A tryptophan lies on a strand in the middle of this binding site, with histidines and arginines on the surrounding loops and helices. The target was a PDZ domain-containing protein from Deinococcus, possibly just one domain of it, and the binder was a nanobody. All structures and outcomes were computed rather than measured, so every effect on binding is a prediction.

Target sequence: MNHRGQLRLLRRHQPGHQGLGTTGAWLEPLRDGRGVRCRMAHKGSPAEQAGLRGGDEIVAIDGADVRDTLFHELRLGAAPGVSSTYRVRRASRELDLTVTRVARPG

Starting nanobody: EVQLVESGGGVVQPGGSLRLSCAASGSISSINTMAWYRQAPGKQRELVALIWDDGETYSADSVKGRFTISRVNAKDTVYLQMNSLRPEDTALYYCYMLILDPWGTFFYWGQGTLVTVSS

Modelled complex:
């Protein structure tokens, strides 16, 4: 995963969601627009099945620290079947959760 | 499909004011955050201000006290009131919205509206 967020949003002002899978998690930035927190994992989703929970802070994605990265610079999308490993801080613990994306319902 | 439509850019003298607006259209479940970013020629896009669904805001230090972000949820619209404008504020301003639906988090960008501050 590209730690610096090499997604070139300037060349794609409205990036398409066609062909992207979903983890079924609601992910959001922290209050300064940086980092990632899980607001909720949809019931029955790959995120929930992998153990992701509301309130989890995702501190790294595929080994790259994301805590100081602007949310819009993160590459959070990938095709169905592609996995990401999230290092999660939950209370005083850290966990590694691997989530495999599924096809978006049409 | 969600589309964001920006307006309010233009040419203004230093010390002037502008109000940017951005409305979302289409089928929308829930808008978590709305934001304004800007990009000056040859520079990286930077966050200007962000507003959450509970009304909490964040603004970059460079614009605090001069710019105010606000939202009207009934209209799916975000605003940026820009006061005491400086030449350094010249940039293409982009609206950004983070939308939650039952199948995940999705983000959308507007096309940008140009703000030029020149004497």
């Amino acid at each position: 995963m590209n730690h610096r967020g090499q997604l070139r949003l300037l060349r794609r002002h409205q990036p398409g969601h066609q062909g992207l899978g979903t983890t079924g998690a609601w992910l959001e930035p922290l209050r300064d627009g940086r980092g990632v927190r899980c607001r909720m994992a949809h019931k029955g989703s790959p995120a929930e099945q992998a153990g992701l929970r509301g309130g989890d802070e995702i501190v790294a994605i595929d080994g790259a620290d994301v805590r100081d990265t602007l949310f819009h610079e993160l590459r959070l999308g990938a095709a169905p079947g592609v996995s990401s490993t999230y290092r999660v801080r939950r209370a005083s613990r850290e966990l590694d959760l691997t989530v495999t994306r599924v096809a978006r319902p049409g | 499909e969600v589309q964001l439509v920006e307006s309010g850019g233009g040419v203004v003298q230093p010390g002037g004011s502008l109000r940017l607006s951005c409305a979302a259209s289409g089928s929308i479940s829930s808008i978590n955050t709305m934001a304004w970013y800007r990009q000056a020629p040859g520079k990286q896009r930077e966050l200007v201000a962000l507003i959450w669904d509970d009304g909490e805001t964040y603004s970059a230090d460079s614009v605090k006290g001069r710019f105010t972000i606000s939202r009207v949820n009934a209209k799916d619209t975000v605003y940026l009131q820009m006061n005491s404008l400086r030449p350094e504020d010249t940039a293409l301003y982009y609206c950004y919205m983070l939308i939650l639906d039952p199948w995940g988090t999705f983000f959308y960008w507007g096309q940008g509206t140009l703000v030029t501050v020149s004497s």

Numbering runs sequentially along each chain, not by an antibody scheme, and every swap was made in the binder. At the start, its CDR3 reached target His17, Trp26 and Arg104, its CDR2 covered target Glu28 through Asp32, and its framework met target Leu70 and His72.

## Step 1: positions 58, 100 and 106

With p.Tyr58Met, p.Leu100Lys and p.Phe106Tyr, the design was far inferior to the start by the score. No reliable binding arrangement emerged. Originally, binder Tyr58 had rested against target Asp32, Leu100 against target Trp26 and Arg39, and Phe106 against target His17 and Arg104. A lysine near that Arg39 may have been repelled, though no swap was tested alone.

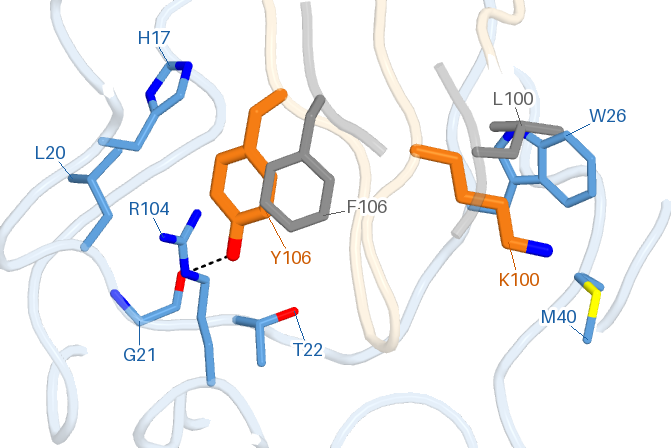
Swaps p.Phe106Tyr and p.Leu100Lys near target His17, Trp26 and Arg104, with old side chains gray, new ones orange and target residues blue. Here and below, any dashes link polar atoms that lie close in one sampled model; the text goes by what most predictions agree on, which may be fewer bonds.

## Step 2: position 107

The swap p.Phe107Asp left the score about level, and was not kept. In CDR3, the phenylalanine's backbone had hydrogen-bonded to target His17, which the aspartate only grazed. Binder Thr105 also stopped packing against target Leu27. The ring seemed dispensable.

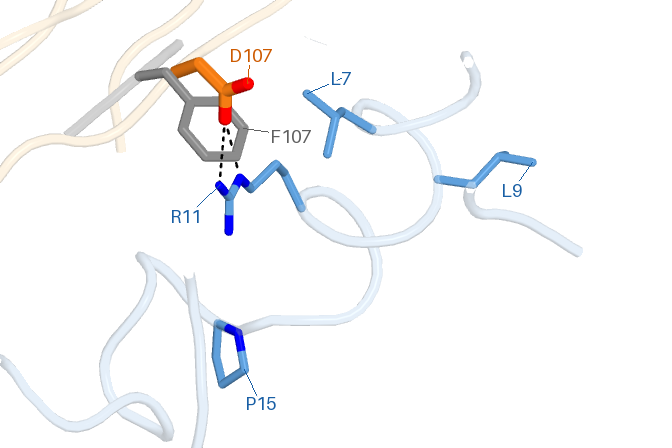
Swap p.Phe107Asp with target Leu7, Leu9, Arg11 and Pro15.

## Step 3: positions 105 and 106

Pairing p.Thr105Leu with p.Phe106Tyr proved far inferior by the score, and the complex could not be modeled with confidence. Binder Thr105 had nestled against target Leu27 and hydrogen-bonded to its backbone, a bond that leucine's side chain cannot make. The tyrosine, shared with step 1, was also a suspect.

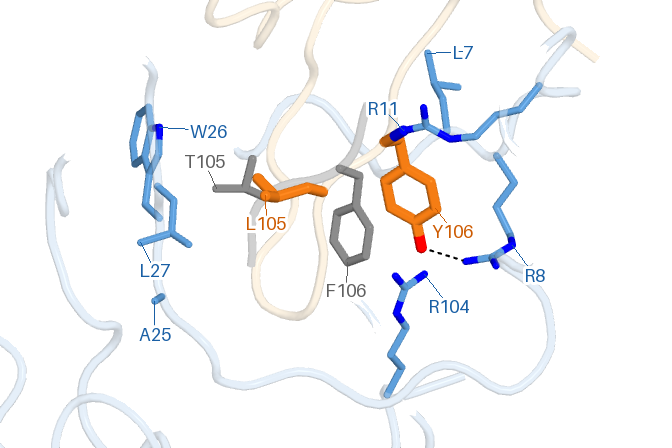
Swaps p.Thr105Leu and p.Phe106Tyr with target Ala25, Trp26, Leu27 and Arg104.

## Step 4: positions 52 and 106

Two glutamates, p.Trp52Glu and p.Phe106Glu, made a design far inferior by the score. Its placement on the target was uncertain. Binder Trp52 had spread across target Glu28, Pro29, Leu30 and Arg31. Both positions had target arginines nearby, but opposite charge apparently could not replace the lost aromatic surfaces.

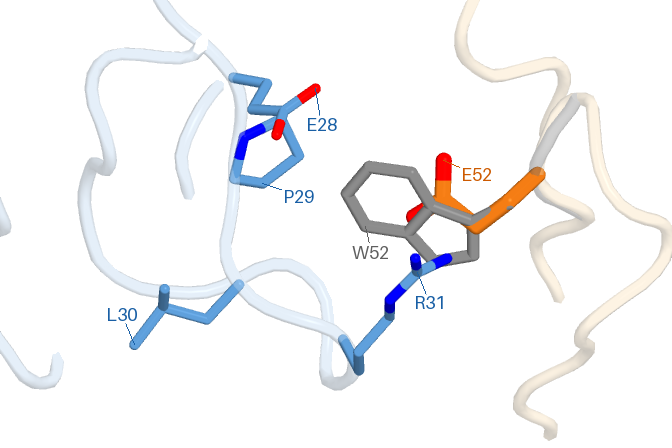
Swap p.Trp52Glu, laid onto the earlier design's pose, with target Glu28, Pro29, Leu30 and Arg31.

## Step 5: positions 58, 98 and 104

The combination of p.Tyr58Arg, p.Leu98Arg and p.Gly104Thr was far inferior by the score, yielding no trustworthy pose. Binder Leu98 had sat against target Glu28 and Phe71, while Gly104 had skimmed target Thr22, Ala25 and Trp26. Burying an arginine or crowding the glycine's spot could each have hurt. The start remained the running best.

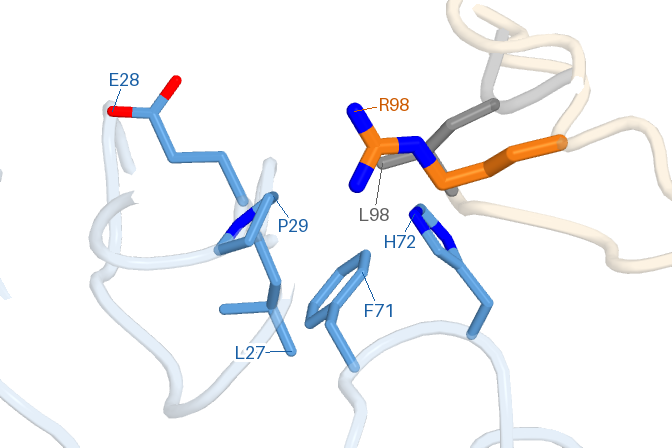
Swap p.Leu98Arg with target Leu27, Glu28, Pro29, Phe71 and His72.

## Step 6: positions 32, 100 and 102

Together, p.Asn32Thr, p.Leu100Asp and p.Pro102Gly were superior by the score and became the running best. In CDR1, binder Thr32 traded the asparagine's hydrogen bond to target Glu28 for contact with target Trp26. Binder Asp100 stayed against that tryptophan, left target Arg39 and hydrogen-bonded to target His42, a suitable partner for a carboxylate. The glycine made little contact but may have loosened CDR3.

The binder shifted, bringing its Ser30 onto target Trp26 and its Thr33 onto target Pro29, while its Asp54 lost a salt bridge to target Arg31. No single swap could be credited.

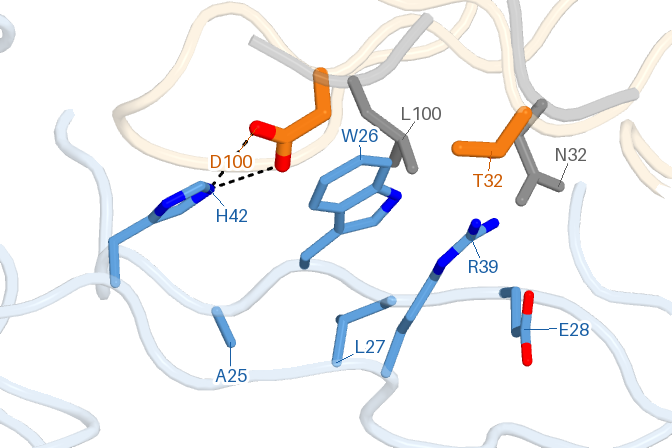
Swaps p.Leu100Asp and p.Asn32Thr with target Trp26, Glu28, Arg39 and His42.

## Step 7: position 103

On its own, p.Trp103Tyr was inferior to the running best by the score. The tyrosine kept the backbone hydrogen bond to target Thr22 and the contact with target Pro105. However, the pose moved, and CDR1 lost its new contacts at binder Ser30 and Thr33. The larger indole may have helped seat the whole nanobody.

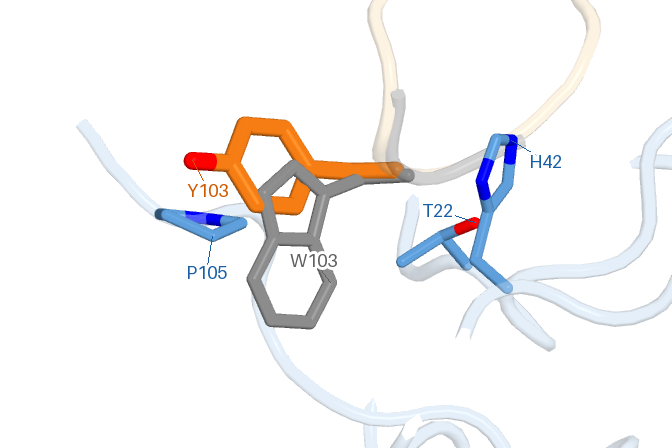
Swap p.Trp103Tyr with target Thr22, His42 and Pro105.

## Step 8: position 106

By the score, p.Phe106Leu was superior, and it was carried forward. Leucine still lay against target His17 and Arg104 but gave up target Leu20. As the pose adjusted, the backbone of binder Gly104 bonded to target Arg104, and binder Asp54 regained its salt bridge, although some contacts with target Leu27 and Pro29 lapsed. A smaller hydrophobic side chain plausibly let CDR3 settle closer to the arginine.

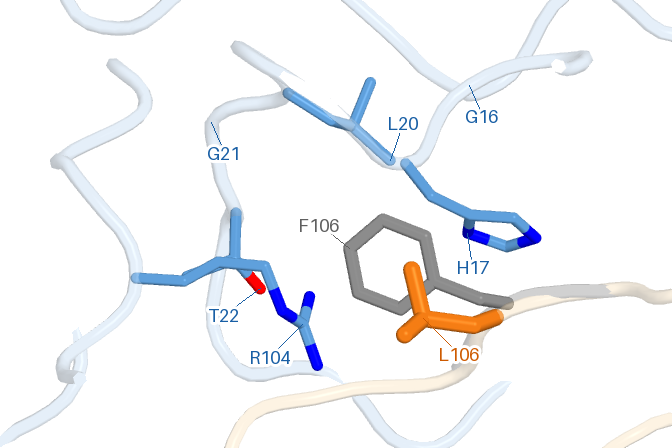
Swap p.Phe106Leu with target His17, Leu20 and Arg104.

## Step 9: positions 33 and 107

Adding p.Thr33Val and p.Phe107Asp gave a design superior by the score, the new running best. Binder Val33 pressed against target Pro29, which the threonine had only brushed; replacing a hydroxyl with a methyl suits that nonpolar ring. Binder Asp107 lost contact with target Pro15 but kept the backbone bond to target His17. The backbone of binder Trp103 also bonded to target Arg104. Step 2 hinted that the valine mattered more, but it was never isolated.

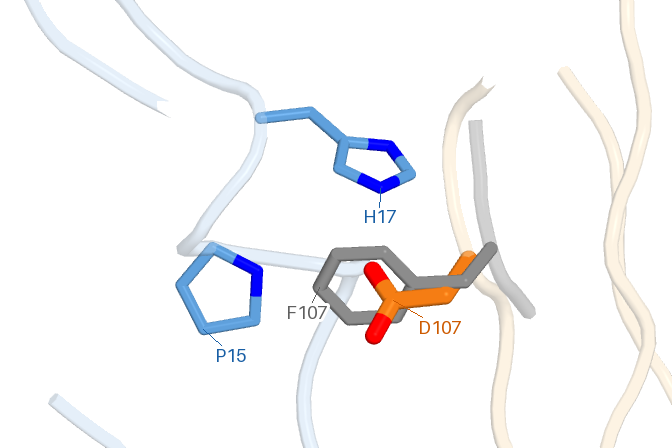
Swap p.Phe107Asp with target Pro15 and His17.

## Step 10: positions 100, 102 and 107

Introducing p.Asp100Tyr with the reversions p.Gly102Pro and p.Asp107Phe was far inferior by the score. Binder Tyr100 hydrogen-bonded to target Arg39 instead of His42, the proline's backbone bonded to that histidine, and the phenylalanine leaned on target His17. Meanwhile, binder Ser30 and Thr32 lost interactions with target Trp26, and binder Gly104 lost its bond to target Arg104. Those losses may have outweighed the gains.

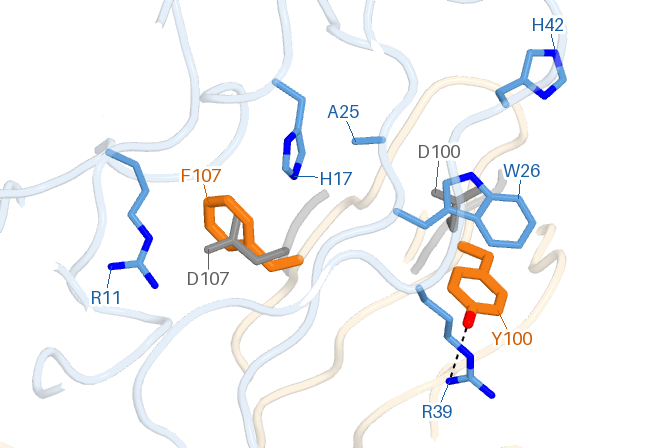
Swaps p.Asp100Tyr and p.Asp107Phe with target His17, Trp26, Arg39 and His42.

## Step 11: position 107

The score was essentially unchanged by p.Asp107Ser, so the aspartate stayed. Serine preserved the bond to target His17, as expected for one made through the backbone. The salt bridge from binder Asp54 to target Arg31, lost in step 9, returned without evident benefit.

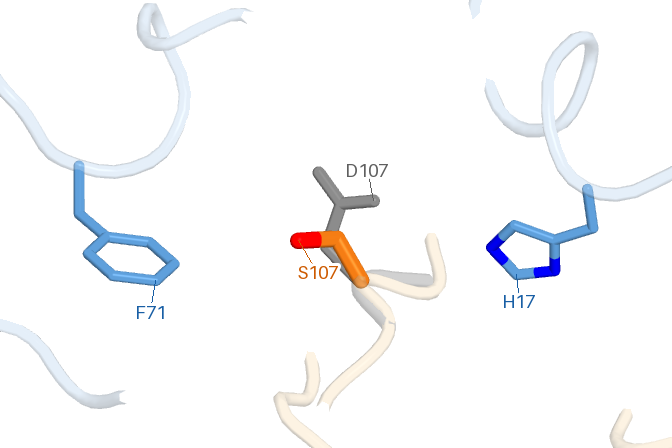
Swap p.Asp107Ser with target His17 and Phe71.

## Step 12: positions 32, 96 and 107

A design carrying p.Thr32Ser, p.Tyr96Leu and p.Asp107Lys roughly tied with the running best and was set aside. Binder Ser32 touched target Trp26 but lacked the threonine's hydrogen bond to it, and binder Leu96 hardly reached target His72, where the tyrosine had rested. The long lysine added hydrogen bonds to the backbone of target Phe71, His72 and Leu74. Gains and losses may have canceled.

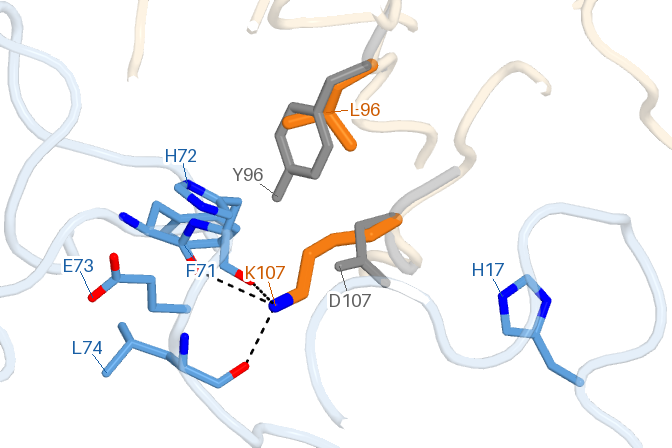
Swaps p.Asp107Lys and p.Tyr96Leu with target His17, Phe71, His72 and Leu74.

## Step 13: positions 52 and 98

Two phenylalanines, p.Trp52Phe and p.Leu98Phe, were far inferior by the score. Binder Phe52 held only target Arg31, giving up Pro29 and Leu30. Binder Phe98 added target Leu27 and Glu28 to the leucine's partners, Pro29 and Phe71, while binder Trp103 lost its bond to target Arg104. Reduced coverage at 52 would fit step 4, though crowding at 98 was also possible.

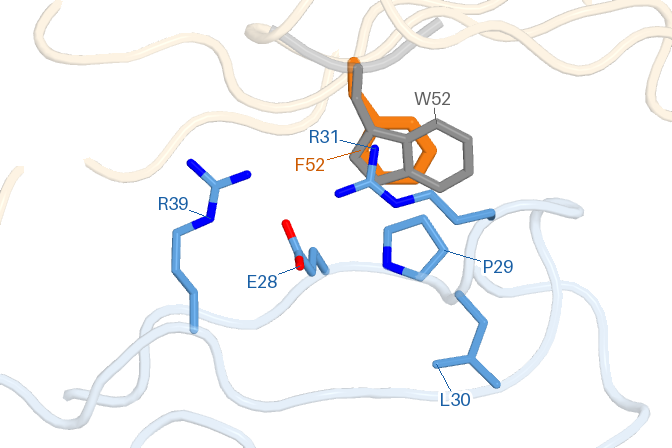
Swap p.Trp52Phe with target Pro29, Leu30 and Arg31.

## Step 14: positions 98, 104 and 106

With p.Leu98Tyr, p.Gly104Asn and p.Leu106Glu, the result was inferior by the score. Binder Tyr98 bonded to the backbone of target Leu27 but left target Pro29. The asparagine touched target Arg104 without the glycine's backbone bond, and the glutamate left that arginine while hydrogen-bonding to target His17. In the shifted pose, binder Asp100 let go of target His42. New polar bonds apparently did not repay the lost fit.

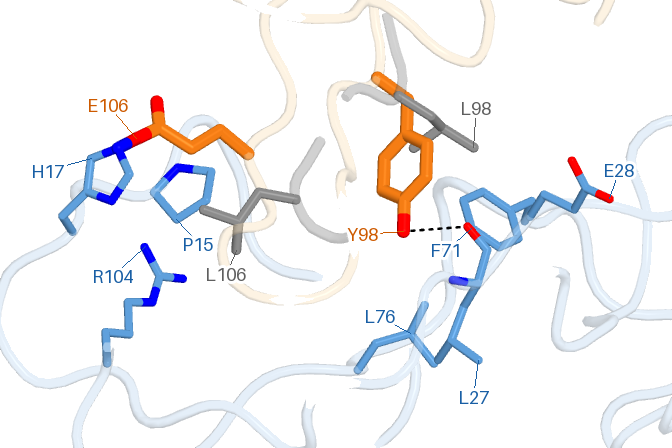
Swaps p.Leu106Glu and p.Leu98Tyr with target His17, Leu27, Phe71 and Arg104.

## Step 15: positions 33, 100 and 106

The trio of p.Val33Ile, p.Asp100Leu and p.Leu106Arg came out inferior by the score. Isoleucine kept the contact with target Pro29, but binder Leu100 lost target His42, and binder Arg106 put a positive charge beside target Arg104. The pose moved, and CDR1 lost interactions with target Trp26. The missing histidine bond and the charge repulsion were both plausible causes.

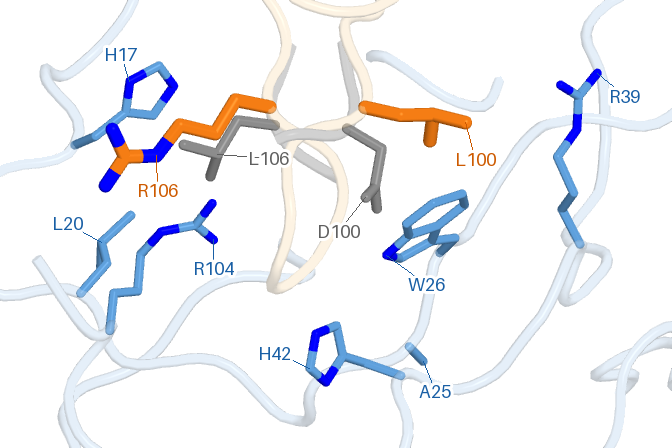
Swaps p.Leu106Arg and p.Asp100Leu with target His17, Trp26, His42 and Arg104.

## Step 16: positions 33, 96 and 106

By the score, p.Val33Leu, p.Tyr96Val and p.Leu106Ala together were inferior. Binder Leu33 still met target Pro29, and binder Val96 still met target His72. Alanine, however, lost target His17 and scarcely reached Arg104, suggesting it was too short. The binder also shifted, pulling its Trp52 and Leu98 off target Pro29.

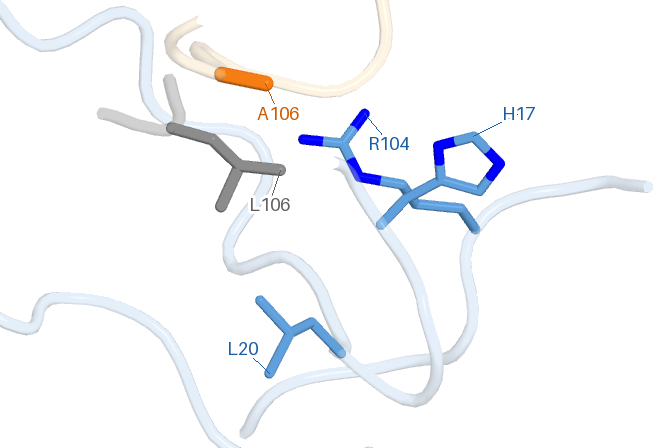
Swap p.Leu106Ala with target His17, Leu20 and Arg104.

## The resulting design

The overall best came from step 9 and carried p.Asn32Thr, p.Thr33Val, p.Leu100Asp, p.Pro102Gly, p.Phe106Leu and p.Phe107Asp. It was far superior to the start by the score, with a confidently predicted interface.

Final nanobody: EVQLVESGGGVVQPGGSLRLSCAASGSISSITVMAWYRQAPGKQRELVALIWDDGETYSADSVKGRFTISRVNAKDTVYLQMNSLRPEDTALYYCYMLIDDGWGTLDYWGQGTLVTVSS

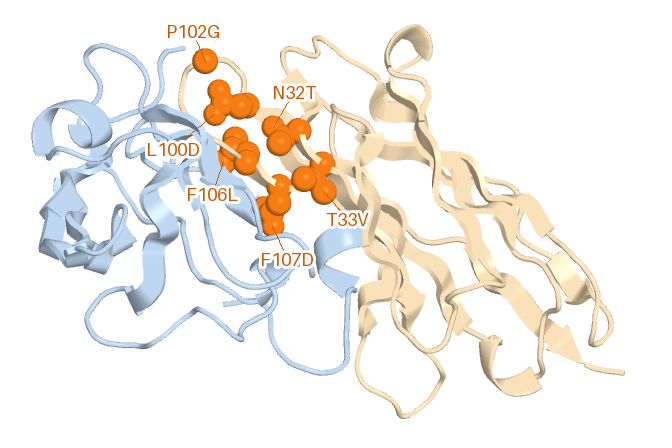
The whole final complex, with the target pale blue, the binder pale orange and side chains that differ from the start as orange spheres.

## What the target wants

The predictions favored nonpolar cover for target Pro29, from binder Val33, Trp52 and Leu98. Around target Trp26 and His42, they favored small polar residues, binder Thr32 and Asp100, with Gly102 nearby. These preferences came from combined swaps. Single swaps gave firmer support for tryptophan over tyrosine at binder 103 and leucine over phenylalanine at 106.

Binder Gly104 and Thr105 supplied hydrogen bonds to target Arg104 and the Ala25 to Leu27 strand. Binder Tyr37 and Trp109 at target His72, Leu47 at target Leu70, and Asp53 at target Arg39 persisted but were never varied. Position 107 tolerated varied side chains, and the salt bridge to target Arg31 appeared optional.

The predictions argued against shrinking binder Trp52, enlarging Leu98 or Gly104, removing the hydroxyl of Thr105, or placing a charged or tiny residue at 106, though each was tried only alongside other swaps. Extra contacts did not reliably improve predicted binding, especially when they came at the expense of the hold on target Trp26, Pro29 or Arg104.